The target was D-ribose pyranase, a bacterial enzyme that interconverts the ring forms of ribose.

Target sequence: MKKDGILNTNLISEVAAIGHTQYLVIGDAGLPIPKGVNVLDISLTKGVPGFMQVLEAVNEELVSEAYILAEEIKEGNRELETQVHELLKEQPVTYVPHEEFKKLTEEAQVIVRTGETSSFANIILVAGVNF

The binder was an antibody Fv, made of the variable domains of a heavy chain (HC) and a light chain (LC).

Starting design: VH: EVQLVQSGAEVKKPGSSVKVSCKASGYTFSKFSISWVRQAPGQGLEWMGEIDPKDDTTYYAQKFQGRVTITADESTSTAYMELSSLRSEDTAVYYCARRSKQSSSALGYWGQGTLVTVSS VL: NFMLTQPHSVSESPGKTVTISCTRSSGSVILHPIQWYQQRPGSAPTTVIYRNIERPSGVPDRFSGSIDSSSNSASLTISGLKTEDEADYYCQSYDNKLKIVVFGGGTKLTVL

The site spanned strand residues of the target, including T21, Y23, E65 and A66, a helix carrying L104 and E107, and loop residues such as H20 and the C-terminal F131. Binder residues are marked HC or LC and numbered sequentially along each chain, not by an antibody scheme. All structures and binding outcomes here were predicted by computation, and none was measured.

In the starting design, the HC loops met target F131, H20 and E65, while the LC loops lay across the strands and the helix. Each trial made one or two replacements in the best design so far, called the baseline.

## Trial 1: LC N96D

LC N96, in CDR-L3, rested against target T21 and hydrogen-bonded to both its side chain and its backbone. It was replaced with aspartate. One would expect the N96D variant, compared with the baseline, to bind the target more weakly.

The variant could not be placed reliably on the target, so its contacts were unknown. Aspartate has nearly the shape of asparagine, but it is charged and its side chain cannot donate a hydrogen bond. Either difference may have mattered. The asparagine stayed.

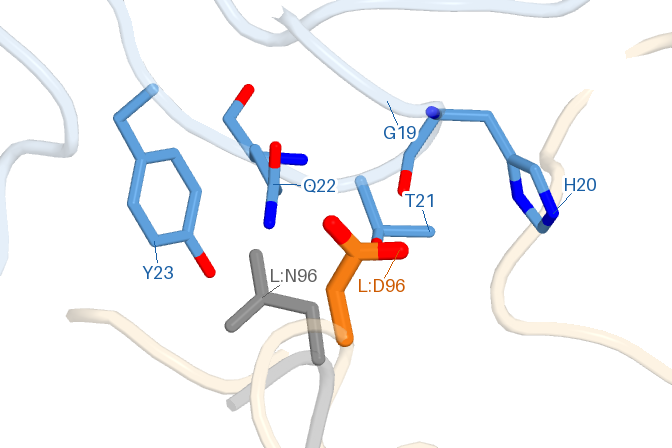
LC N96D laid onto the earlier design's pose, with the old side chain in gray, the new one in orange and target residues G19 to Y23 in blue. The close-ups each come from a single predicted structure, whose polar contacts are dashed; the text goes by what most predictions agree on, which may be fewer bonds.

## Trial 2: LC N96T

The same asparagine, with its hydrogen bonds to target T21, was next replaced with threonine. In comparison to the baseline, the binder carrying N96T showed essentially no change in predicted affinity.

Threonine kept a hydrogen bond to target T21, gave up the one to its backbone, and lay against both T21 and Q22. Like asparagine, and unlike aspartate, it is neutral and can donate a hydrogen bond, which may be why it was tolerated. The baseline was unchanged.

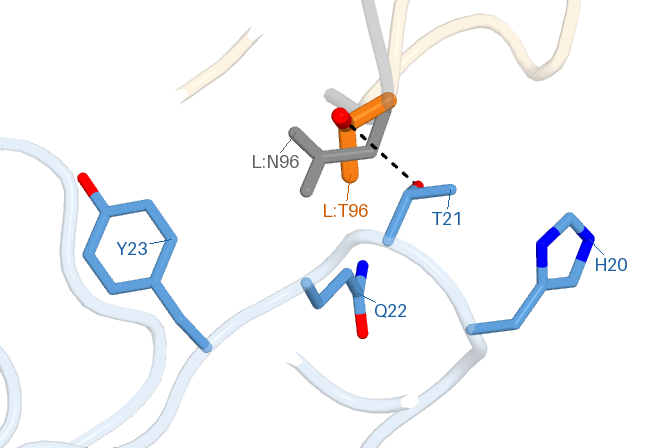
LC N96T beside target H20, T21, Q22 and Y23.

## Trial 3: HC F32L and LC V101Y

This trial combined HC F32L in CDR-H1 with LC V101Y in CDR-L3. The phenylalanine had leaned on target F131, while the valine had no lasting contact with the target. The predicted verdict on the pair was a gain.

HC L32 still met target F131, and LC Y101 made no consistent contact either. Elsewhere, HC S104 lost its hydrogen bond to target H20. These contacts did not explain the improvement, and neither replacement was tested alone. Both entered the baseline.

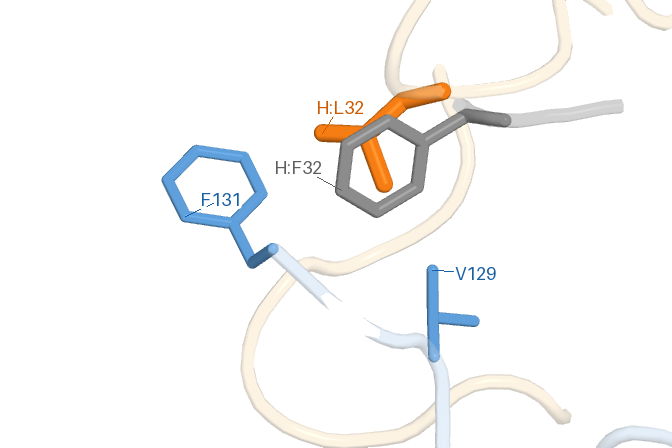
HC F32L with target V129 and F131.

## Trial 4: HC R99H and LC N96D

HC R99H in CDR-H3 was made together with LC N96D. The arginine only grazed target H20 and V129, and in this baseline the asparagine hydrogen-bonded to target Y23 and the backbone of T21. This variant would be expected to bind far more weakly than the baseline.

No dependable model of the complex emerged. LC N96D had already been unfavorable in the starting design, so it probably contributed again, but the share due to HC R99H could not be separated. Neither replacement was kept.

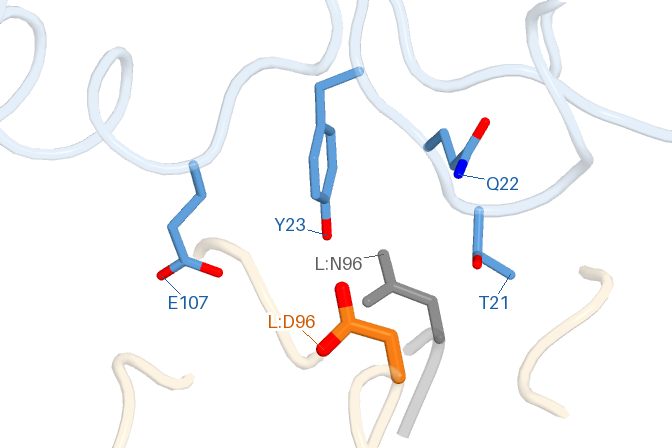
LC N96D with target T21, Q22, Y23 and E107.

## Trial 5: HC Q102N and LC R51V

HC Q102N shortened a CDR-H3 side chain that brushed target E65. LC R51V replaced a CDR-L2 arginine that formed a salt bridge with the same glutamate. Relative to the baseline, the binder carrying both showed a large loss of predicted affinity.

Its position on the target was uncertain. Valine has neither the reach nor the charge to pair with target E65, so removal of the salt bridge was a plausible cause, although the trial did not isolate it. The baseline stood.

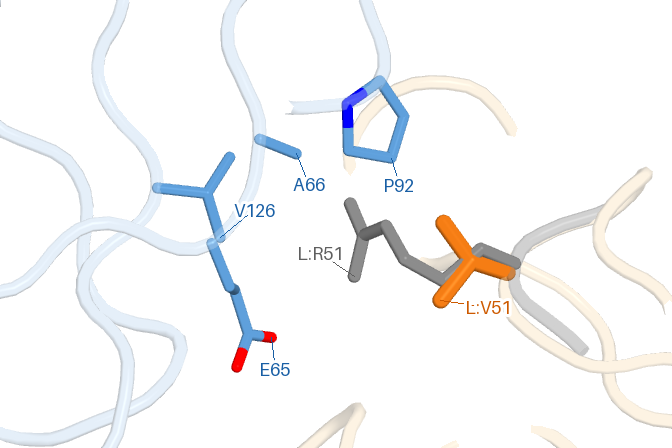
LC R51V with target E65, A66, P92 and V126.

## Trial 6: HC S104A

HC S104, in CDR-H3, sat against target H20 and made both side-chain and backbone hydrogen bonds to target E65. Replacing it with alanine removed its hydroxyl. For S104A, the computed verdict was a gain.

Alanine preserved the H20 contact and the backbone bond. Neighboring HC S103 now hydrogen-bonded to target E65, HC L32 reached target V129, and LC E54 met target P92. The hydroxyl was apparently dispensable, perhaps because the adjacent serine could take over its role while the interface settled more closely. S104A was carried forward.

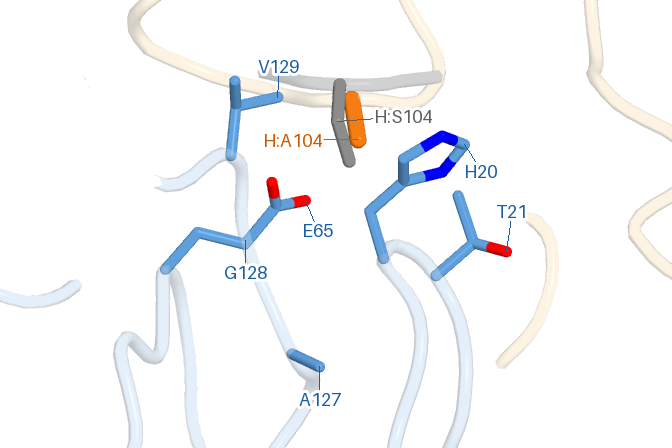
HC S104A among target H20, T21, E65 and A127 to V129.

## Trial 7: HC Y27T

HC Y27, in CDR-H1, lay against target F131 and was replaced with threonine. One would expect the Y27T variant to hold the target more weakly than the baseline did.

Threonine made no persistent contact with the target. A tyrosine ring offers a broad surface to a phenylalanine, and the much shorter threonine probably could not span the distance. The tyrosine was retained.

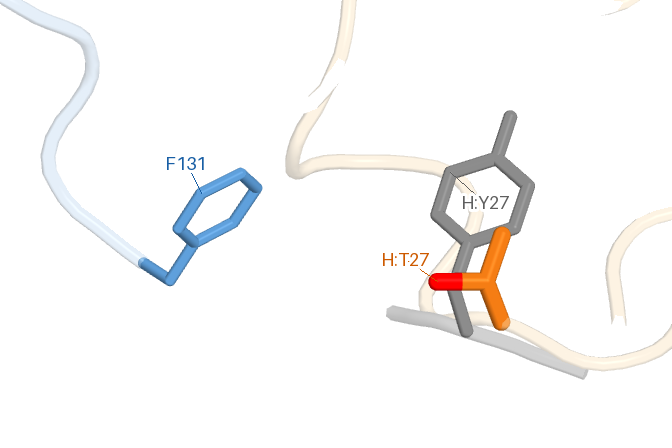
HC Y27T with target F131.

## Trial 8: LC S28A and LC L31I

Both replacements, LC S28A and LC L31I, fell in CDR-L1. The serine lightly touched target E100 and L104. The leucine nestled among target Y23, L104 and E107 and made a backbone hydrogen bond to Y23. Against the baseline, the double variant showed a large drop in modelled affinity.

The predicted complex was too uncertain for contacts to be read. Isoleucine branches closer to the backbone than leucine and may have fitted poorly between strand and helix, but an effect of S28A could not be excluded. Both replacements were dropped.

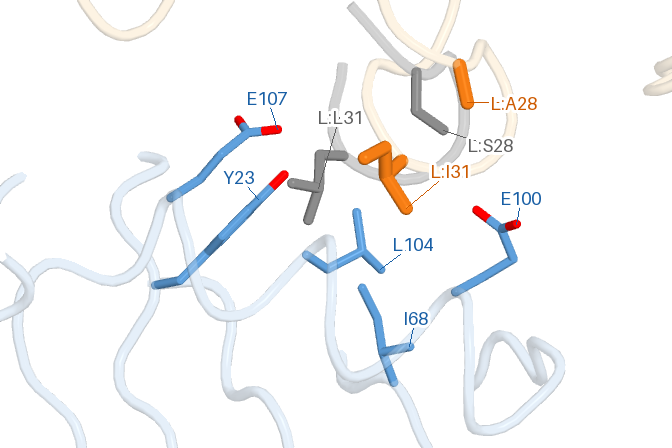
LC L31I and LC S28A with target Y23, I68, E100, L104 and E107.

## Trial 9: HC A104W

HC A104, which touched target H20 and made a backbone hydrogen bond to target E65, was replaced with tryptophan. The predicted verdict on A104W was a large loss.

Tryptophan kept those interactions and also reached target T21 and V129. However, HC L32 lost its contact with V129, and LC N96 exchanged its hydrogen bond to target Y23 for one to T21. The bulky ring may have displaced its neighbors in a space better suited to serine or alanine. A side chain can thus touch more of the target and still make the design worse. Alanine stayed.

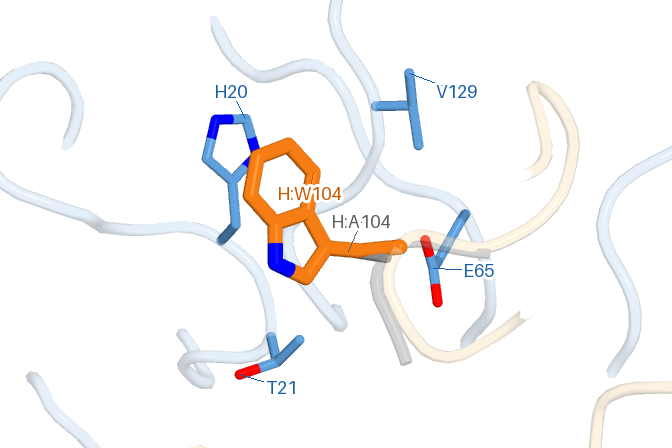
HC A104W with target H20, T21, E65 and V129.

## Trial 10: HC S105T

HC S105, in CDR-H3, just reached target T21. Replacing it with threonine added a methyl group. The S105T variant would be expected to bind about as tightly as the baseline.

Threonine rested more fully against target T21, but the added contact was apparently too minor to matter. The replacement was not adopted.

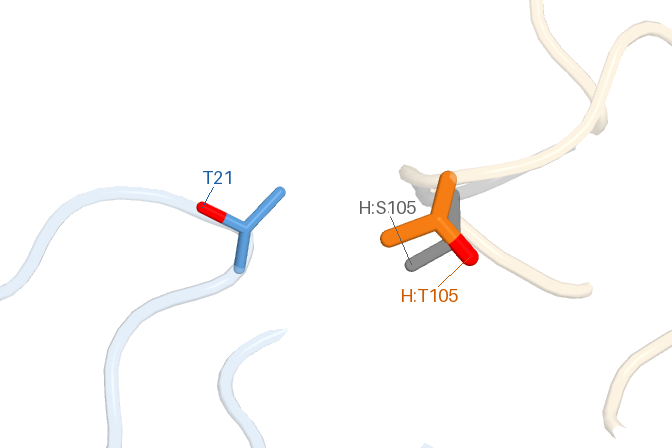
HC S105T beside target T21.

## Trial 11: HC K101T

HC K101, also in CDR-H3, lay alongside target F131 and was replaced with threonine. Compared with the baseline, the binder carrying K101T showed no appreciable change in computed affinity.

Threonine also contacted F131. This suggested that the position supplied some packing surface, with little need for the length or charge of lysine. The baseline kept its lysine.

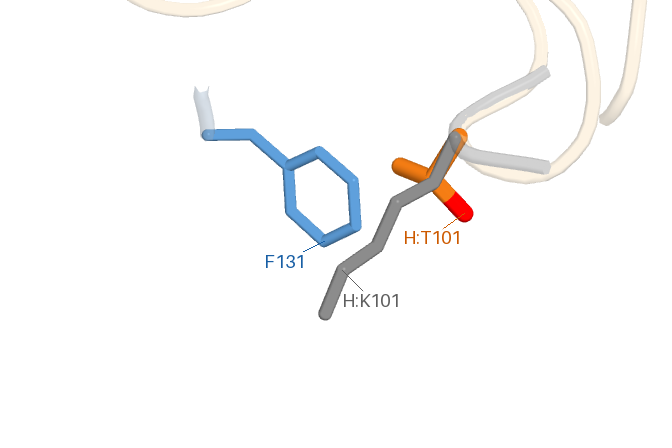
HC K101T beside target F131.

## Trial 12: LC P33F

LC P33, in CDR-L1, had no regular contact with the target and was replaced with phenylalanine. For P33F, the predicted verdict was a large gain.

The new ring settled on target A66 and V126. At the same time, HC R99 came to lie against target H20 and V129 and hydrogen-bonded to H20, while LC E54 lost touch with target P92. The phenylalanine probably covered a nonpolar patch on the strands that proline could not reach, and removing proline may also have let the loop adjust. P33F joined the baseline.

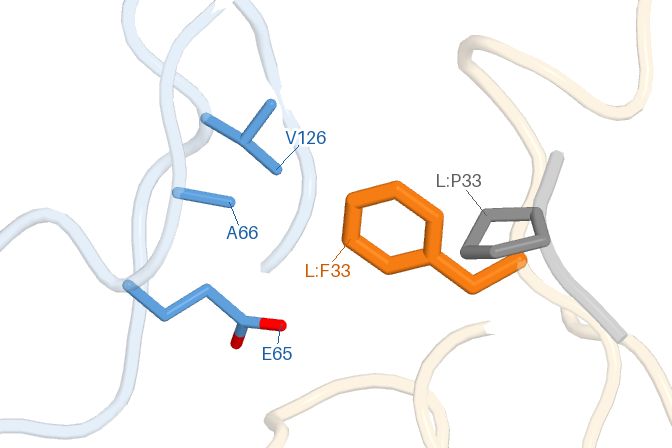
LC P33F with target E65, A66 and V126.

## Trial 13: HC Q102L

HC Q102, which made only glancing contact with target E65, was replaced with leucine. One would expect the Q102L variant to bind the target about as tightly as the baseline.

Leucine found no stable partner on the target, so the glutamine's contact had probably contributed little. That was consistent with LC R51V driving the loss in trial 5, though it did not prove it. The glutamine remained.

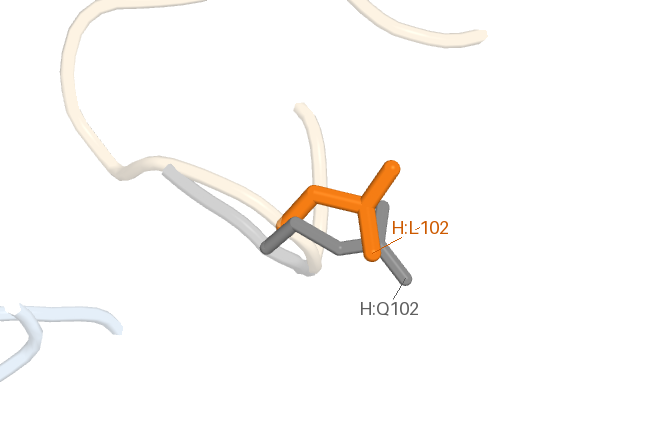
HC Q102L, with no target residue near enough to be drawn.

## Trial 14: HC S105A and LC I100V

HC S105A removed the hydroxyl from the serine that skimmed target T21. LC I100V trimmed a CDR-L3 residue with no sustained target contact. In comparison to the baseline, the binder carrying both showed essentially unchanged predicted affinity.

The alanine still only brushed T21, and the valine did not engage the target. Both positions seemed peripheral enough to tolerate small changes. Neither replacement was carried forward.

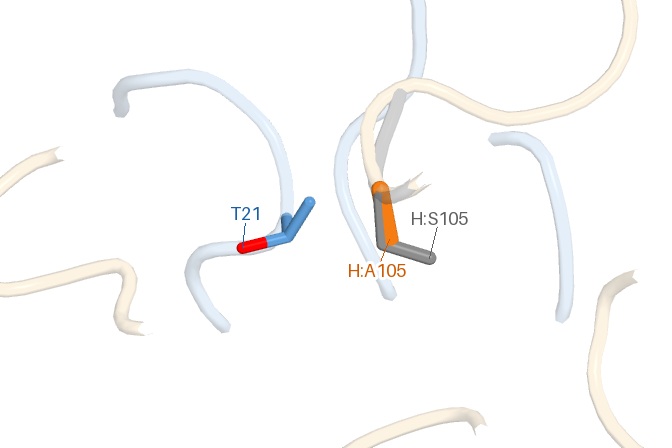
HC S105A beside target T21.

## What the predictions favored

The best design was the one from trial 12, carrying HC F32L, HC S104A, LC P33F and LC V101Y. It was predicted to bind far better than the starting design, and its interface was modelled with confidence.

Final design: VH: EVQLVQSGAEVKKPGSSVKVSCKASGYTFSKLSISWVRQAPGQGLEWMGEIDPKDDTTYYAQKFQGRVTITADESTSTAYMELSSLRSEDTAVYYCARRSKQSASALGYWGQGTLVTVSS VL: NFMLTQPHSVSESPGKTVTISCTRSSGSVILHFIQWYQQRPGSAPTTVIYRNIERPSGVPDRFSGSIDSSSNSASLTISGLKTEDEADYYCQSYDNKLKIYVFGGGTKLTVL

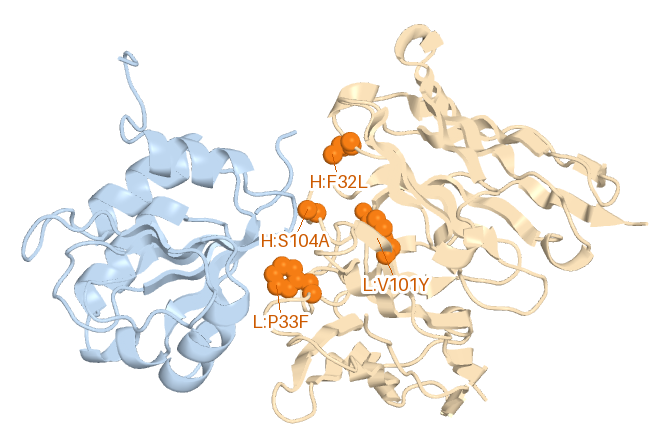
The whole final complex, with the target in pale blue, the binder in pale orange and the side chains that differ from the start as orange spheres.

On the light chain, the predictions favored nonpolar side chains over the target's strands and helix. The clearest case was phenylalanine at LC 33, covering target A66 and V126. Nearby, LC I30 met target V96 and L104, and LC L31 fitted among target Y23, L104 and E107. Polar partners surrounded this patch: LC R51 paired with target E65, LC H32 hydrogen-bonded to target E107, and a neutral donor at LC 96, asparagine or threonine, served target T21.

On the heavy chain, they favored a small residue at HC 104, with alanine the best of those tried, lying against target H20 and keeping the backbone bond to target E65. HC S103 and HC R99 added hydrogen bonds to E65 and H20, respectively. Target F131 was held by the ring of HC Y27 together with HC K31, L32 and K101. HC 101, 102 and 105 and LC 100 tolerated some change without benefit.

The predictions argued against aspartate at LC 96, a bulky ring at HC 104 and a short side chain at HC 27. They also suggested leaving LC R51, LC L31 and HC R99 in place, though that evidence came only from paired replacements.